Mutating a nanobody against an archaeal CopG family protein

The target is a ribbon-helix-helix protein of the CopG family from a Candidatus Bathyarchaeota archaeon, and the sequence used here may be just one domain of it.

Target sequence: MLGYNLSSKSKKDTVIITVRLPRLYVEYLDKLVENSVFMSRGECVRFAIKELINEEFQRRSRSKNLMEG

The binder is a nanobody (VHH) of 126 residues. Each chain is numbered sequentially, so binder positions do not follow an antibody numbering scheme.

Starting binder: QVQLVESGGGLVQAGGSLRLSCAASGNVRVLDPMGWYRQTPGSQRELVATIIRSPFTDAGNTNYVDSVKGRFTISGDNAKNTVYLQMSSLKPEDTAVYYCNLLTLDLRAGKISKYWGQGTQVTVSS

In silico complex, binder last:
């Protein structure tokens, strides 16, 4: 479970997943890396997932506030 | 189509400050990455800073070339589709034409495109 030399503890806090992506998506991620927007495909994906989670939390907070008024 | 308009360049003494702006218009989204590059005569354009803005938080992702870290700050205004480059502690070596760029993905067309502005001159006198 613990894995790479950068930190065995960081592998305890992470899980590897495998996904199939459309070629165009991967080409876009590679352009982001080439233009130094991100340092790796992994960074791109982690950012995108974090943005999705932030959007869901904000949507739920707005809905709760409006309904509980 | 996408248009990029840079502004805010000029002449400034070493140690001074300038703020560049790049307004994006047309078929653009907040998540379209933007950046600043600079070019001196006889050289290729060189990266200065990049940003991908967040539509949901104040956090985004920014990167800088080492020579400007601590002196330049890239930021965005989502409502105006505008990014800024705040330049401080300017040095004569920062003298260049500064270009804004934008990268887009059109999923329906299956097309990735890169757009450039016309550039704005920054001149730092000693």
């Amino acid at each position: 479970m613990l894995g790479y030399n950068l930190s065995s503890k960081s592998k305890k806090d992470t899980v590897i997943i495998t996904v199939r992506l459309p070629r165009l998506y991967v080409e876009y991620l590679d352009k982001l890396v080439e233009n130094s927007v991100f340092m790796s495909r992994g960074e791109c994906v982690r950012f995108a997932i974090k943005e999705l989670i932030n959007e869901e939390f904000q949507r739920r907070s707005r809905s709760k506030n409006l309904m509980e008024g | 189509q996408v248009q990029l308009v840079e502004s805010g360049g000029g002449l400034v003494q070493a140690g001074g400050s300038l703020r560049l702006s790049c307004a994006a218009s047309g078929n653009v989204r907040v998540l379209d990455p933007m950046g600043w590059y600079r070019q001196t005569p006889g050289s290729q354009r060189e990266l200065v800073a990049t940003i991908i803005r967040s539509p949901f938080t104040d956090a985004g992702n920014t990167n800088y070339v080492d020579s400007v870290k601590g002196r330049f700050t890239i930021s965005g205004d989502n409502a105006k589709n505008t990014v800024y480059l705040q330049m401080s502690s300017l040095k004569p070596e920062d003298t260049a034409v500064y270009y804004c760029n934008l990268l887009t993905l059109d999923l329906r067309a299956g097309k990735i495109s890169k757009y450039w502005g016309q550039g704005t001159q920054v001149t730092v006198s000693s």

The site on the target has three parts. A helical stretch presents L24, Y25, Y28, K31, L32 and N35. A loop follows, made of S36, V37, F38 and M39, and then a second helical stretch presents F47, E51, N54, E55 and Q58. At the start, the binder's CDR3 lies along the first stretch, while CDR2 and neighboring framework residues cover the loop and the second stretch.

All structures and effects described here come from a structural model, so they are plausible predictions that no experiment has checked. Each step mutates the working design, meaning the best binder so far, and is judged against it.

Step 1. With L103S and T104V in CDR3, predicted binding is reduced. Binder L103 rests against target Y28 and K31, whereas T104 only grazes Y28. The model cannot place the mutant reliably, so its contacts are unknown. Serine offers much less nonpolar surface than leucine, which could explain the loss, but the two mutations cannot be separated. The starting binder remains the working design.

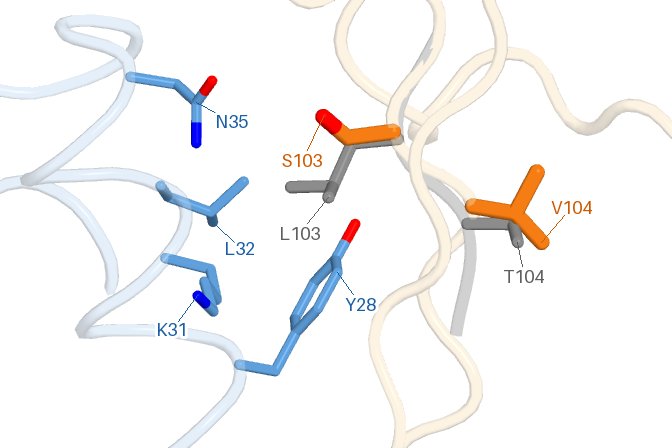
L103S and T104V near target Y28, K31, L32 and N35, with the mutant laid onto the earlier pose; old side chains are gray, new ones orange and target residues blue. Each close-up shows one of several predicted models, with close polar atoms joined by dashes; the text follows the consensus of the predictions, so the two can differ.

Step 2. T50V and I52V in CDR2 leave predicted binding essentially unchanged. Binder T50 touches target S36 and V37 and hydrogen-bonds to the S36 backbone. Valine has a similar shape but no hydroxyl, and it keeps only the V37 contact. At binder position 52, the shorter valine still meets target F38 and F47 but no longer reaches V37. The interface seems to tolerate these losses, but with no gain, neither mutation is kept.

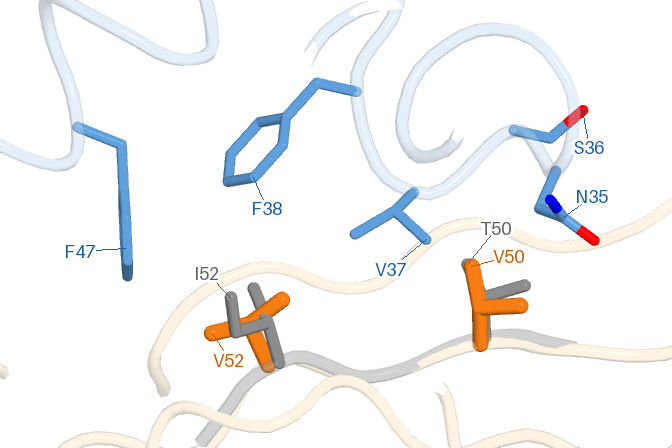
I52V and T50V beside target N35, S36, V37, F38 and F47.

Step 3. I52M alone makes the nanobody more likely to bind, by the model. Methionine keeps the isoleucine's contacts with target V37, F38 and F47 and adds L32. Its longer, unbranched and flexible side chain probably fits this hydrophobic patch more fully. Elsewhere, binder N63 gains a contact with target M39, binder Y37 loses its hydrogen bond to target N35, and binder I112 leaves target L24. I52M enters the working design.

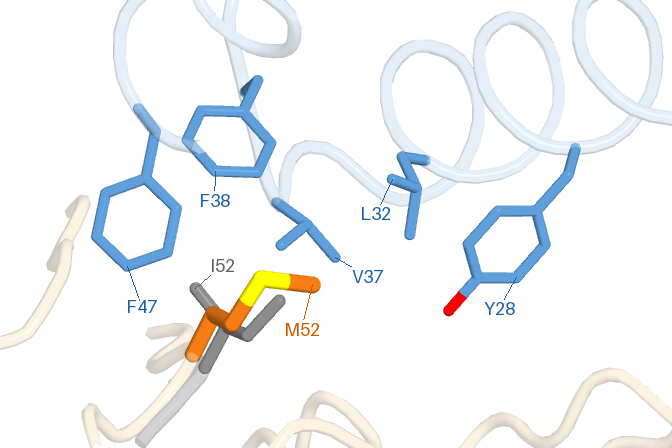
I52M among target Y28, L32, V37, F38 and F47.

Step 4. F56Y in CDR2 and L105E in CDR3 together have a negative predicted effect. Binder F56 lies against target E51, N54 and E55, with a backbone hydrogen bond to Q58, and binder L105 covers target L24 and Y28. No dependable pose emerges for the mutant. Tyrosine only adds a hydroxyl to the ring, while glutamate puts a charge against a largely nonpolar surface. L105E is thus the likelier cause, though this step cannot prove it, and the pair is dropped.

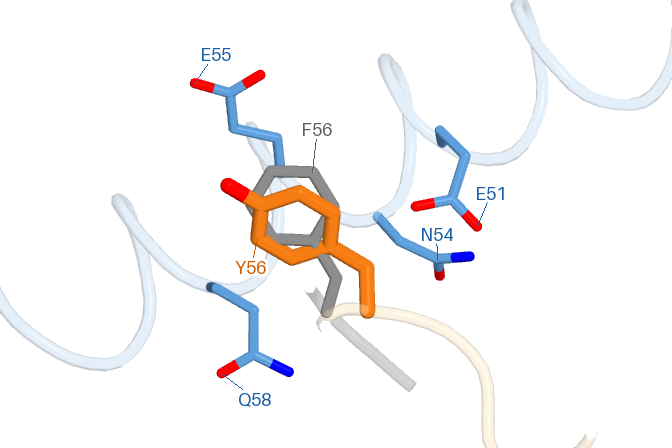
F56Y next to target E51, N54, E55 and Q58.

Step 5. After S54N in CDR2, the nanobody is much less likely to bind, by the model. Binder S54 makes a hydrogen bond to target E51. Asparagine can also donate hydrogen bonds, yet the model finds no settled position for this mutant. Polarity alone is evidently not enough here, and the larger amide may not fit where the small hydroxyl does. The serine stays.

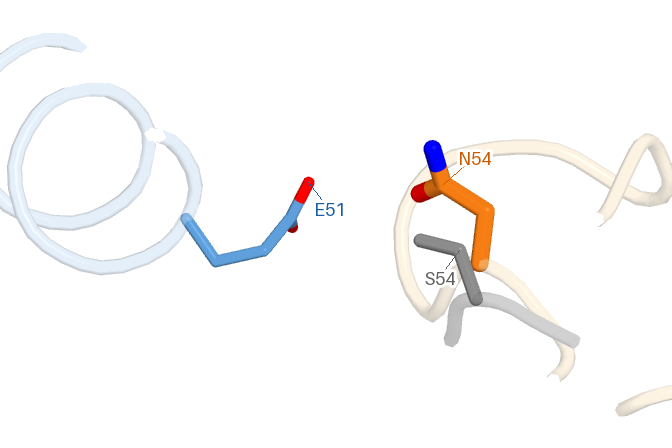
S54N and target E51.

Step 6. Combining P33S in CDR1 with L103F in CDR3 reduces predicted binding. In the working design, binder P33 touches target L32 and V37, and binder L103 touches target K31. The mutant's placement is too uncertain to read contacts from. Serine gives up proline's rigidity and nonpolar ring, and phenylalanine needs a differently shaped space than leucine. Either change might be responsible, and neither is carried forward.

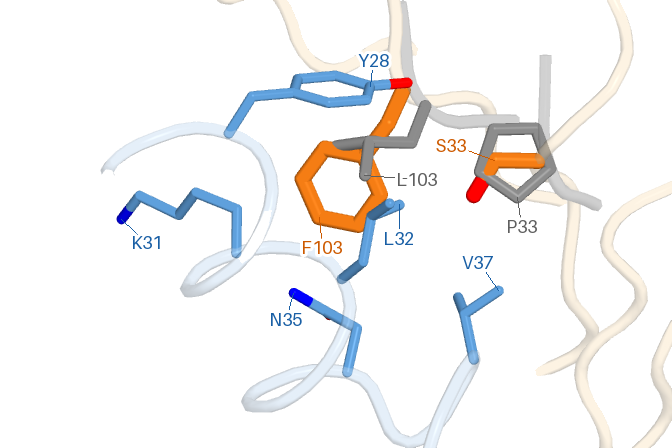
L103F and P33S with target Y28, K31, L32, N35 and V37.

Step 7. For V28I in CDR1, the predicted effect is neutral. Neither valine nor isoleucine at this binder position makes a lasting contact with the target. An extra methylene group with nothing to rest against would be expected to matter little, and the working design keeps its valine.

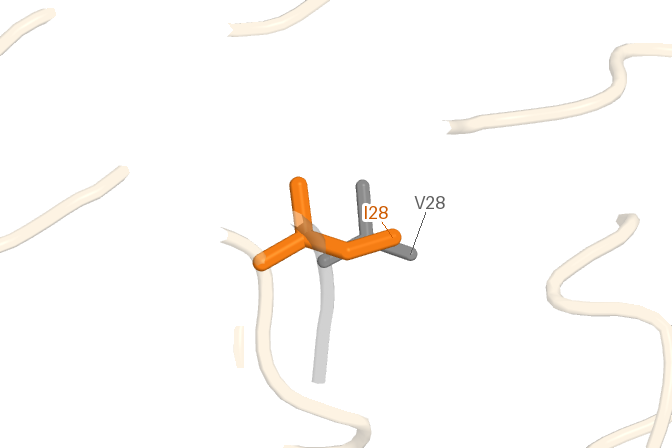
V28I, with no target residue close enough to be drawn.

Step 8. S54R has a negative predicted effect. The arginine replaces the serine's hydrogen bond to target E51 with a salt bridge, and it lies against both E51 and F47. Although binder I112 regains target L24, binder M52 loses target L32, T57 loses target N54, and N63 loses target M39. Making room for the long side chain appears to disturb its neighbors, so an attractive charge pair can cost more than it brings. The mutation is discarded.

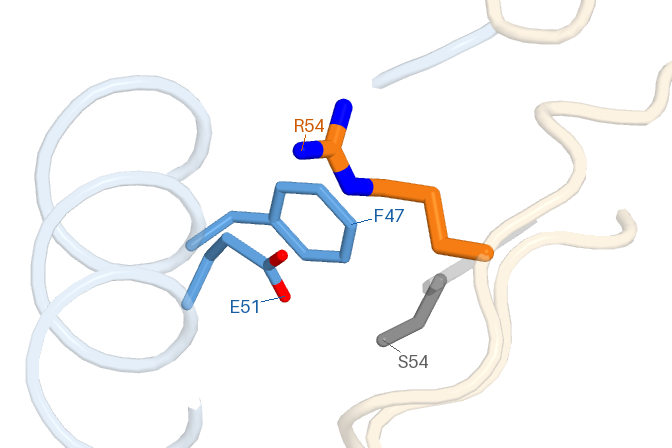
S54R beside target F47 and E51.

Step 9. When S54N is paired with F56Y, predicted binding is reduced. The serine's hydrogen bond to target E51 and the phenylalanine's contacts along the same helix are both at stake, but the model gives no trustworthy pose to show what replaces them. Since S54N alone is strongly unfavorable in step 5, it is enough to account for the decline. The working design still carries only I52M.

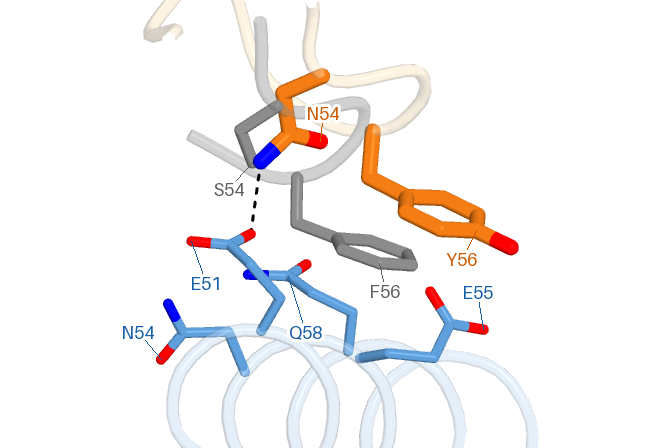
F56Y and S54N near target E51, N54, E55 and Q58.

Step 10. With L31H in CDR1 and F56Y in CDR2, predicted binding is improved. Binder L31 only brushes target Y28 and F47, whereas histidine forms a hydrogen bond to target E51. Binder Y56 keeps the ring contacts with target E51, N54 and E55, and it rests against Q58 in place of the earlier backbone hydrogen bond. Both new side chains plausibly suit this polar helix face, but neither is tested alone. Meanwhile binder L103 gains target N35, and binder T57, L105 and L107 lose target N54, L24 and Y25, respectively. Both mutations are kept. The success of this pair suggests that the setbacks in steps 4 and 9 come from the partners of F56Y.

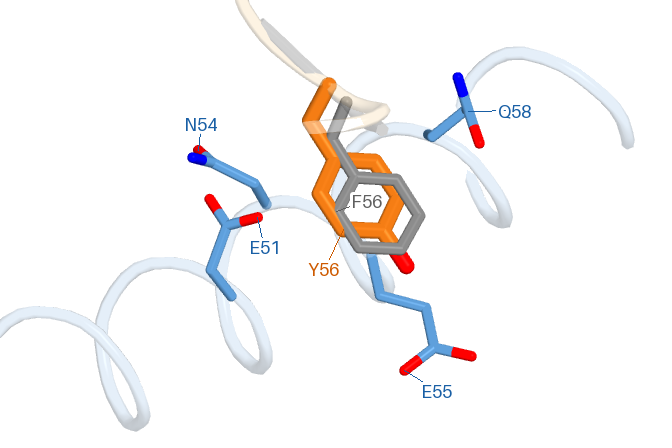
F56Y alongside target E51, N54, E55 and Q58.

Step 11. G110P in CDR3 leaves the nanobody about as likely to bind as before, by the model. Binder G110 hardly reaches target L24, and the proline ring makes a fuller contact with it. Proline also restricts the backbone, but neither change brings a clear predicted benefit. An added contact is not automatically an improvement, and the glycine remains.

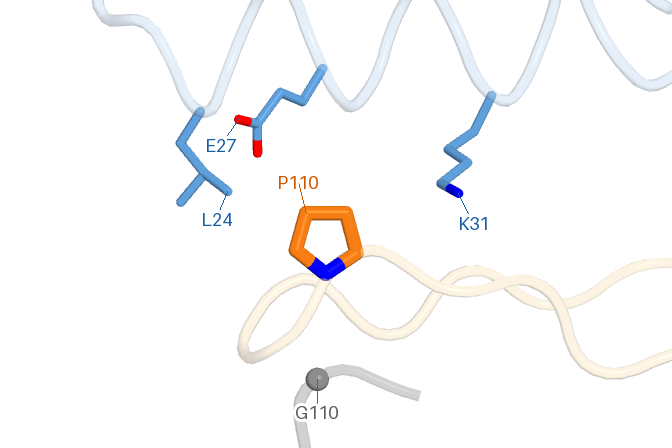
G110P near target L24, E27 and K31, with the old binder laid onto the new pose.

Step 12. The predicted effect of L103P in CDR3 is strongly negative. Binder L103 now sits against target N35, and proline loses that contact, making only a glancing one with target Y28. Proline also lacks a backbone NH and may distort the base of CDR3. This mutation is isolated, so it points to position 103 as sensitive, in keeping with steps 1 and 6. The leucine is retained.

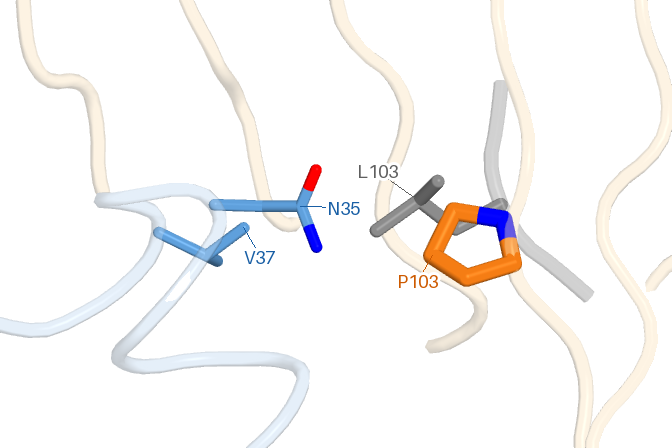
L103P with target N35 and V37.

Step 13. P33V in CDR1 together with T50V in CDR2 sharply reduces predicted binding. Valine at binder position 33 keeps the proline's contact with target V37 and adds L32. Valine at position 50 loses the hydrogen bond to the target S36 backbone and scarcely meets that residue, while binder N63 loses target M39. Because T50V is tolerated in step 2, the loss of proline's backbone constraint is a reasonable suspect. The surrounding sequence differs between the two steps, however, so the cause stays open. Both mutations are rejected.

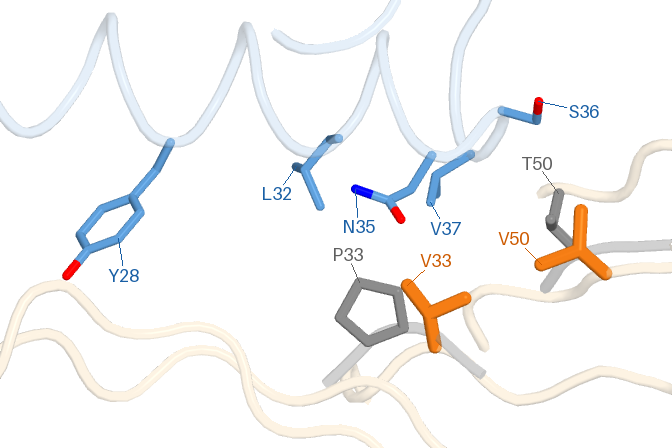
P33V and T50V beside target Y28, L32, N35, S36 and V37.

Step 14. L105F and I112L, both in CDR3, have a positive predicted effect. Binder L105 touches target Y28, and phenylalanine extends this to K31. At binder position 112, leucine keeps the isoleucine's contact with K31 but gives up Y28. Binder L107 also recovers target Y25. A broad ring may cover the tyrosine and the nonpolar stem of the lysine better, with L112 adjusting beside it, though the gain can only be credited to the pair. Both join the working design.

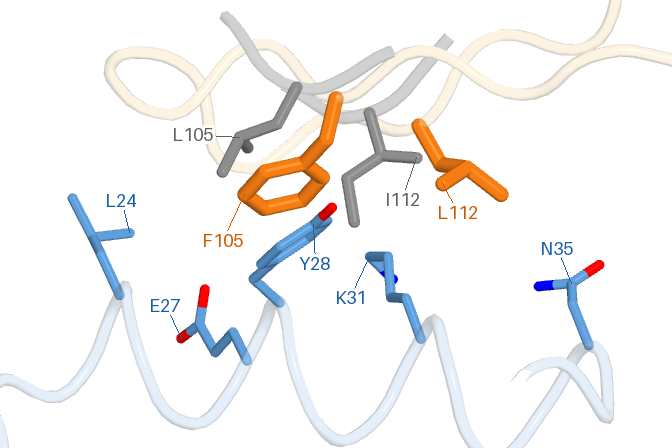
L105F and I112L against target L24, E27, Y28, K31 and N35.

Step 15. With T50L in CDR2 and F105Y in CDR3, the model makes the nanobody less likely to bind. Leucine at binder position 50 touches target S36 and V37 but cannot make the threonine's hydrogen bond. Binder Y105 meets target Y28 and K31, just as phenylalanine does. Elsewhere, binder N63 loses both its hydrogen bond to the target V37 backbone and its M39 contact, and binder L107 loses target Y25. The bulkier leucine may push the target loop away from the framework, although the tyrosine could also contribute. Neither is adopted.

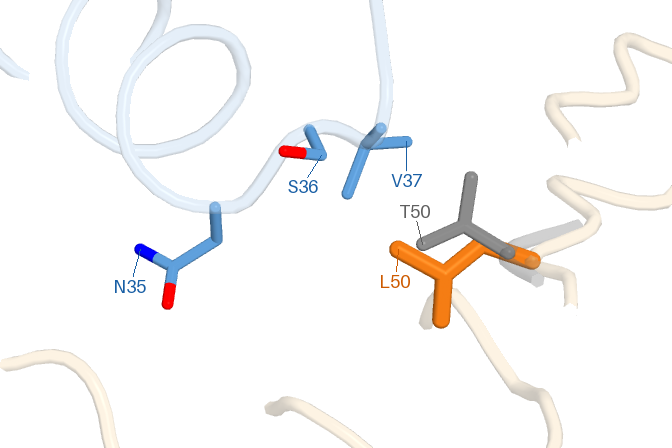
T50L next to target N35, S36 and V37.

Step 16. Y56K in CDR2 lowers predicted binding. The tyrosine's contacts with target E51, N54, E55 and Q58 disappear, and the lysine ends up close to target R62, another positive charge. Two nearby glutamates might seem to invite a lysine, but no salt bridge forms. Lost ring surface and charge repulsion probably both count against it, and Y56 stays.

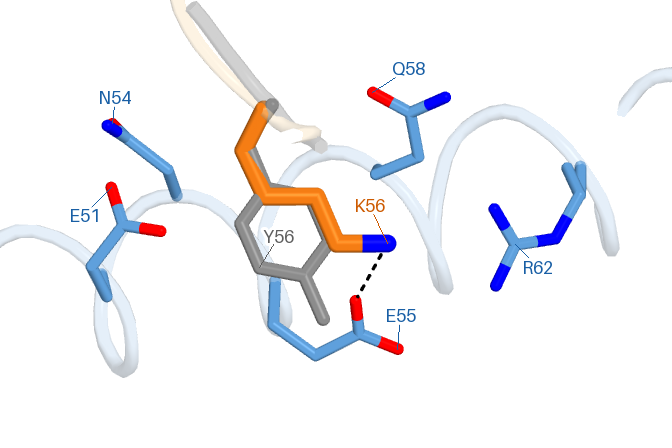
Y56K with target E51, N54, E55, Q58 and R62.

Step 17. S54R in CDR2 combined with L107N in CDR3 gives a large drop in predicted binding. In the working design, binder S54 hydrogen-bonds to target E51, and binder L107 lies against target L24 and Y25. The model cannot dock the mutant with any certainty. S54R is already unfavorable in step 8, and a polar amide facing a hydrophobic patch may add to the damage, although L107N is not tested alone. The working design is unchanged.

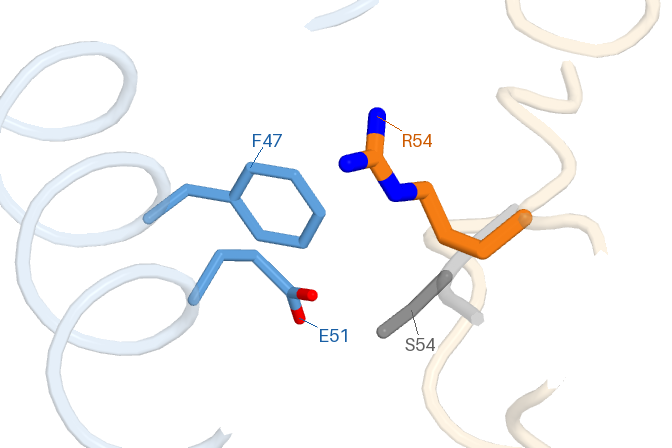
S54R near target F47 and E51.

Step 18. With S54Y, the predicted effect is strongly negative. Tyrosine has a hydroxyl, like the serine that bonds to target E51, but carries it at the end of a large ring. The mutant has no reliable pose. Asparagine, arginine and tyrosine differ in chemistry but are all larger than serine, which suggests that this position has little room. S54 is kept.

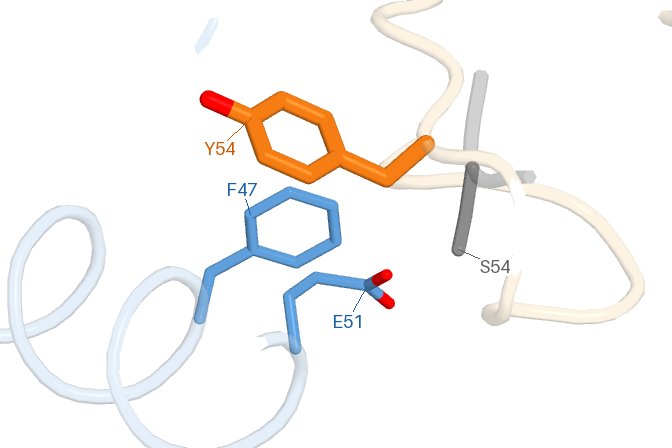
S54Y beside target F47 and E51.

The best design overall is the one from step 14, carrying L31H, I52M, F56Y, L105F and I112L. By the model, it is far more likely to bind than the starting nanobody, although confidence in its predicted interface is only moderate.

Final binder: QVQLVESGGGLVQAGGSLRLSCAASGNVRVHDPMGWYRQTPGSQRELVATIMRSPYTDAGNTNYVDSVKGRFTISGDNAKNTVYLQMSSLKPEDTAVYYCNLLTFDLRAGKLSKYWGQGTQVTVSS

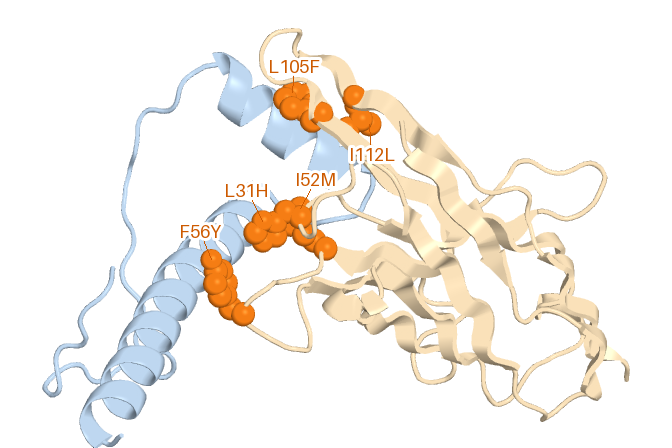
The whole final complex, with the target in pale blue, the binder in pale orange and the side chains that differ from the start as orange spheres.

What this target wants from a binder can be read along the three parts of its site. Around the target loop, the predictions favor a long, flexible hydrophobic residue at binder position 52, where methionine reaches target L32, V37, F38 and F47. Binder T50, N61 and N63 hydrogen-bond to the loop's backbone, and P33 rests against target V37. Keeping P33 and T50 is the safer choice, though their replacements are only tested in pairs.

At the helix bearing target E51, the predictions favor a small serine at binder position 54 and an aromatic ring at 56, with Y56 and the hydrogen-bonding H31 as the best combination seen. Along the other helix they favor nonpolar CDR3 side chains: L103 against target N35, F105 against Y28 and K31, L107 against L24 and Y25, and L112 against K31. Binder K114 adds a hydrogen bond to target N35.

The predictions argue most clearly against a larger residue at binder position 54, proline at 103 and lysine at 56. They also suggest, less firmly, avoiding charged or small polar replacements at 103, 105 and 107. A new contact or salt bridge is expected to help only if it fits without costing more in the contacts around it.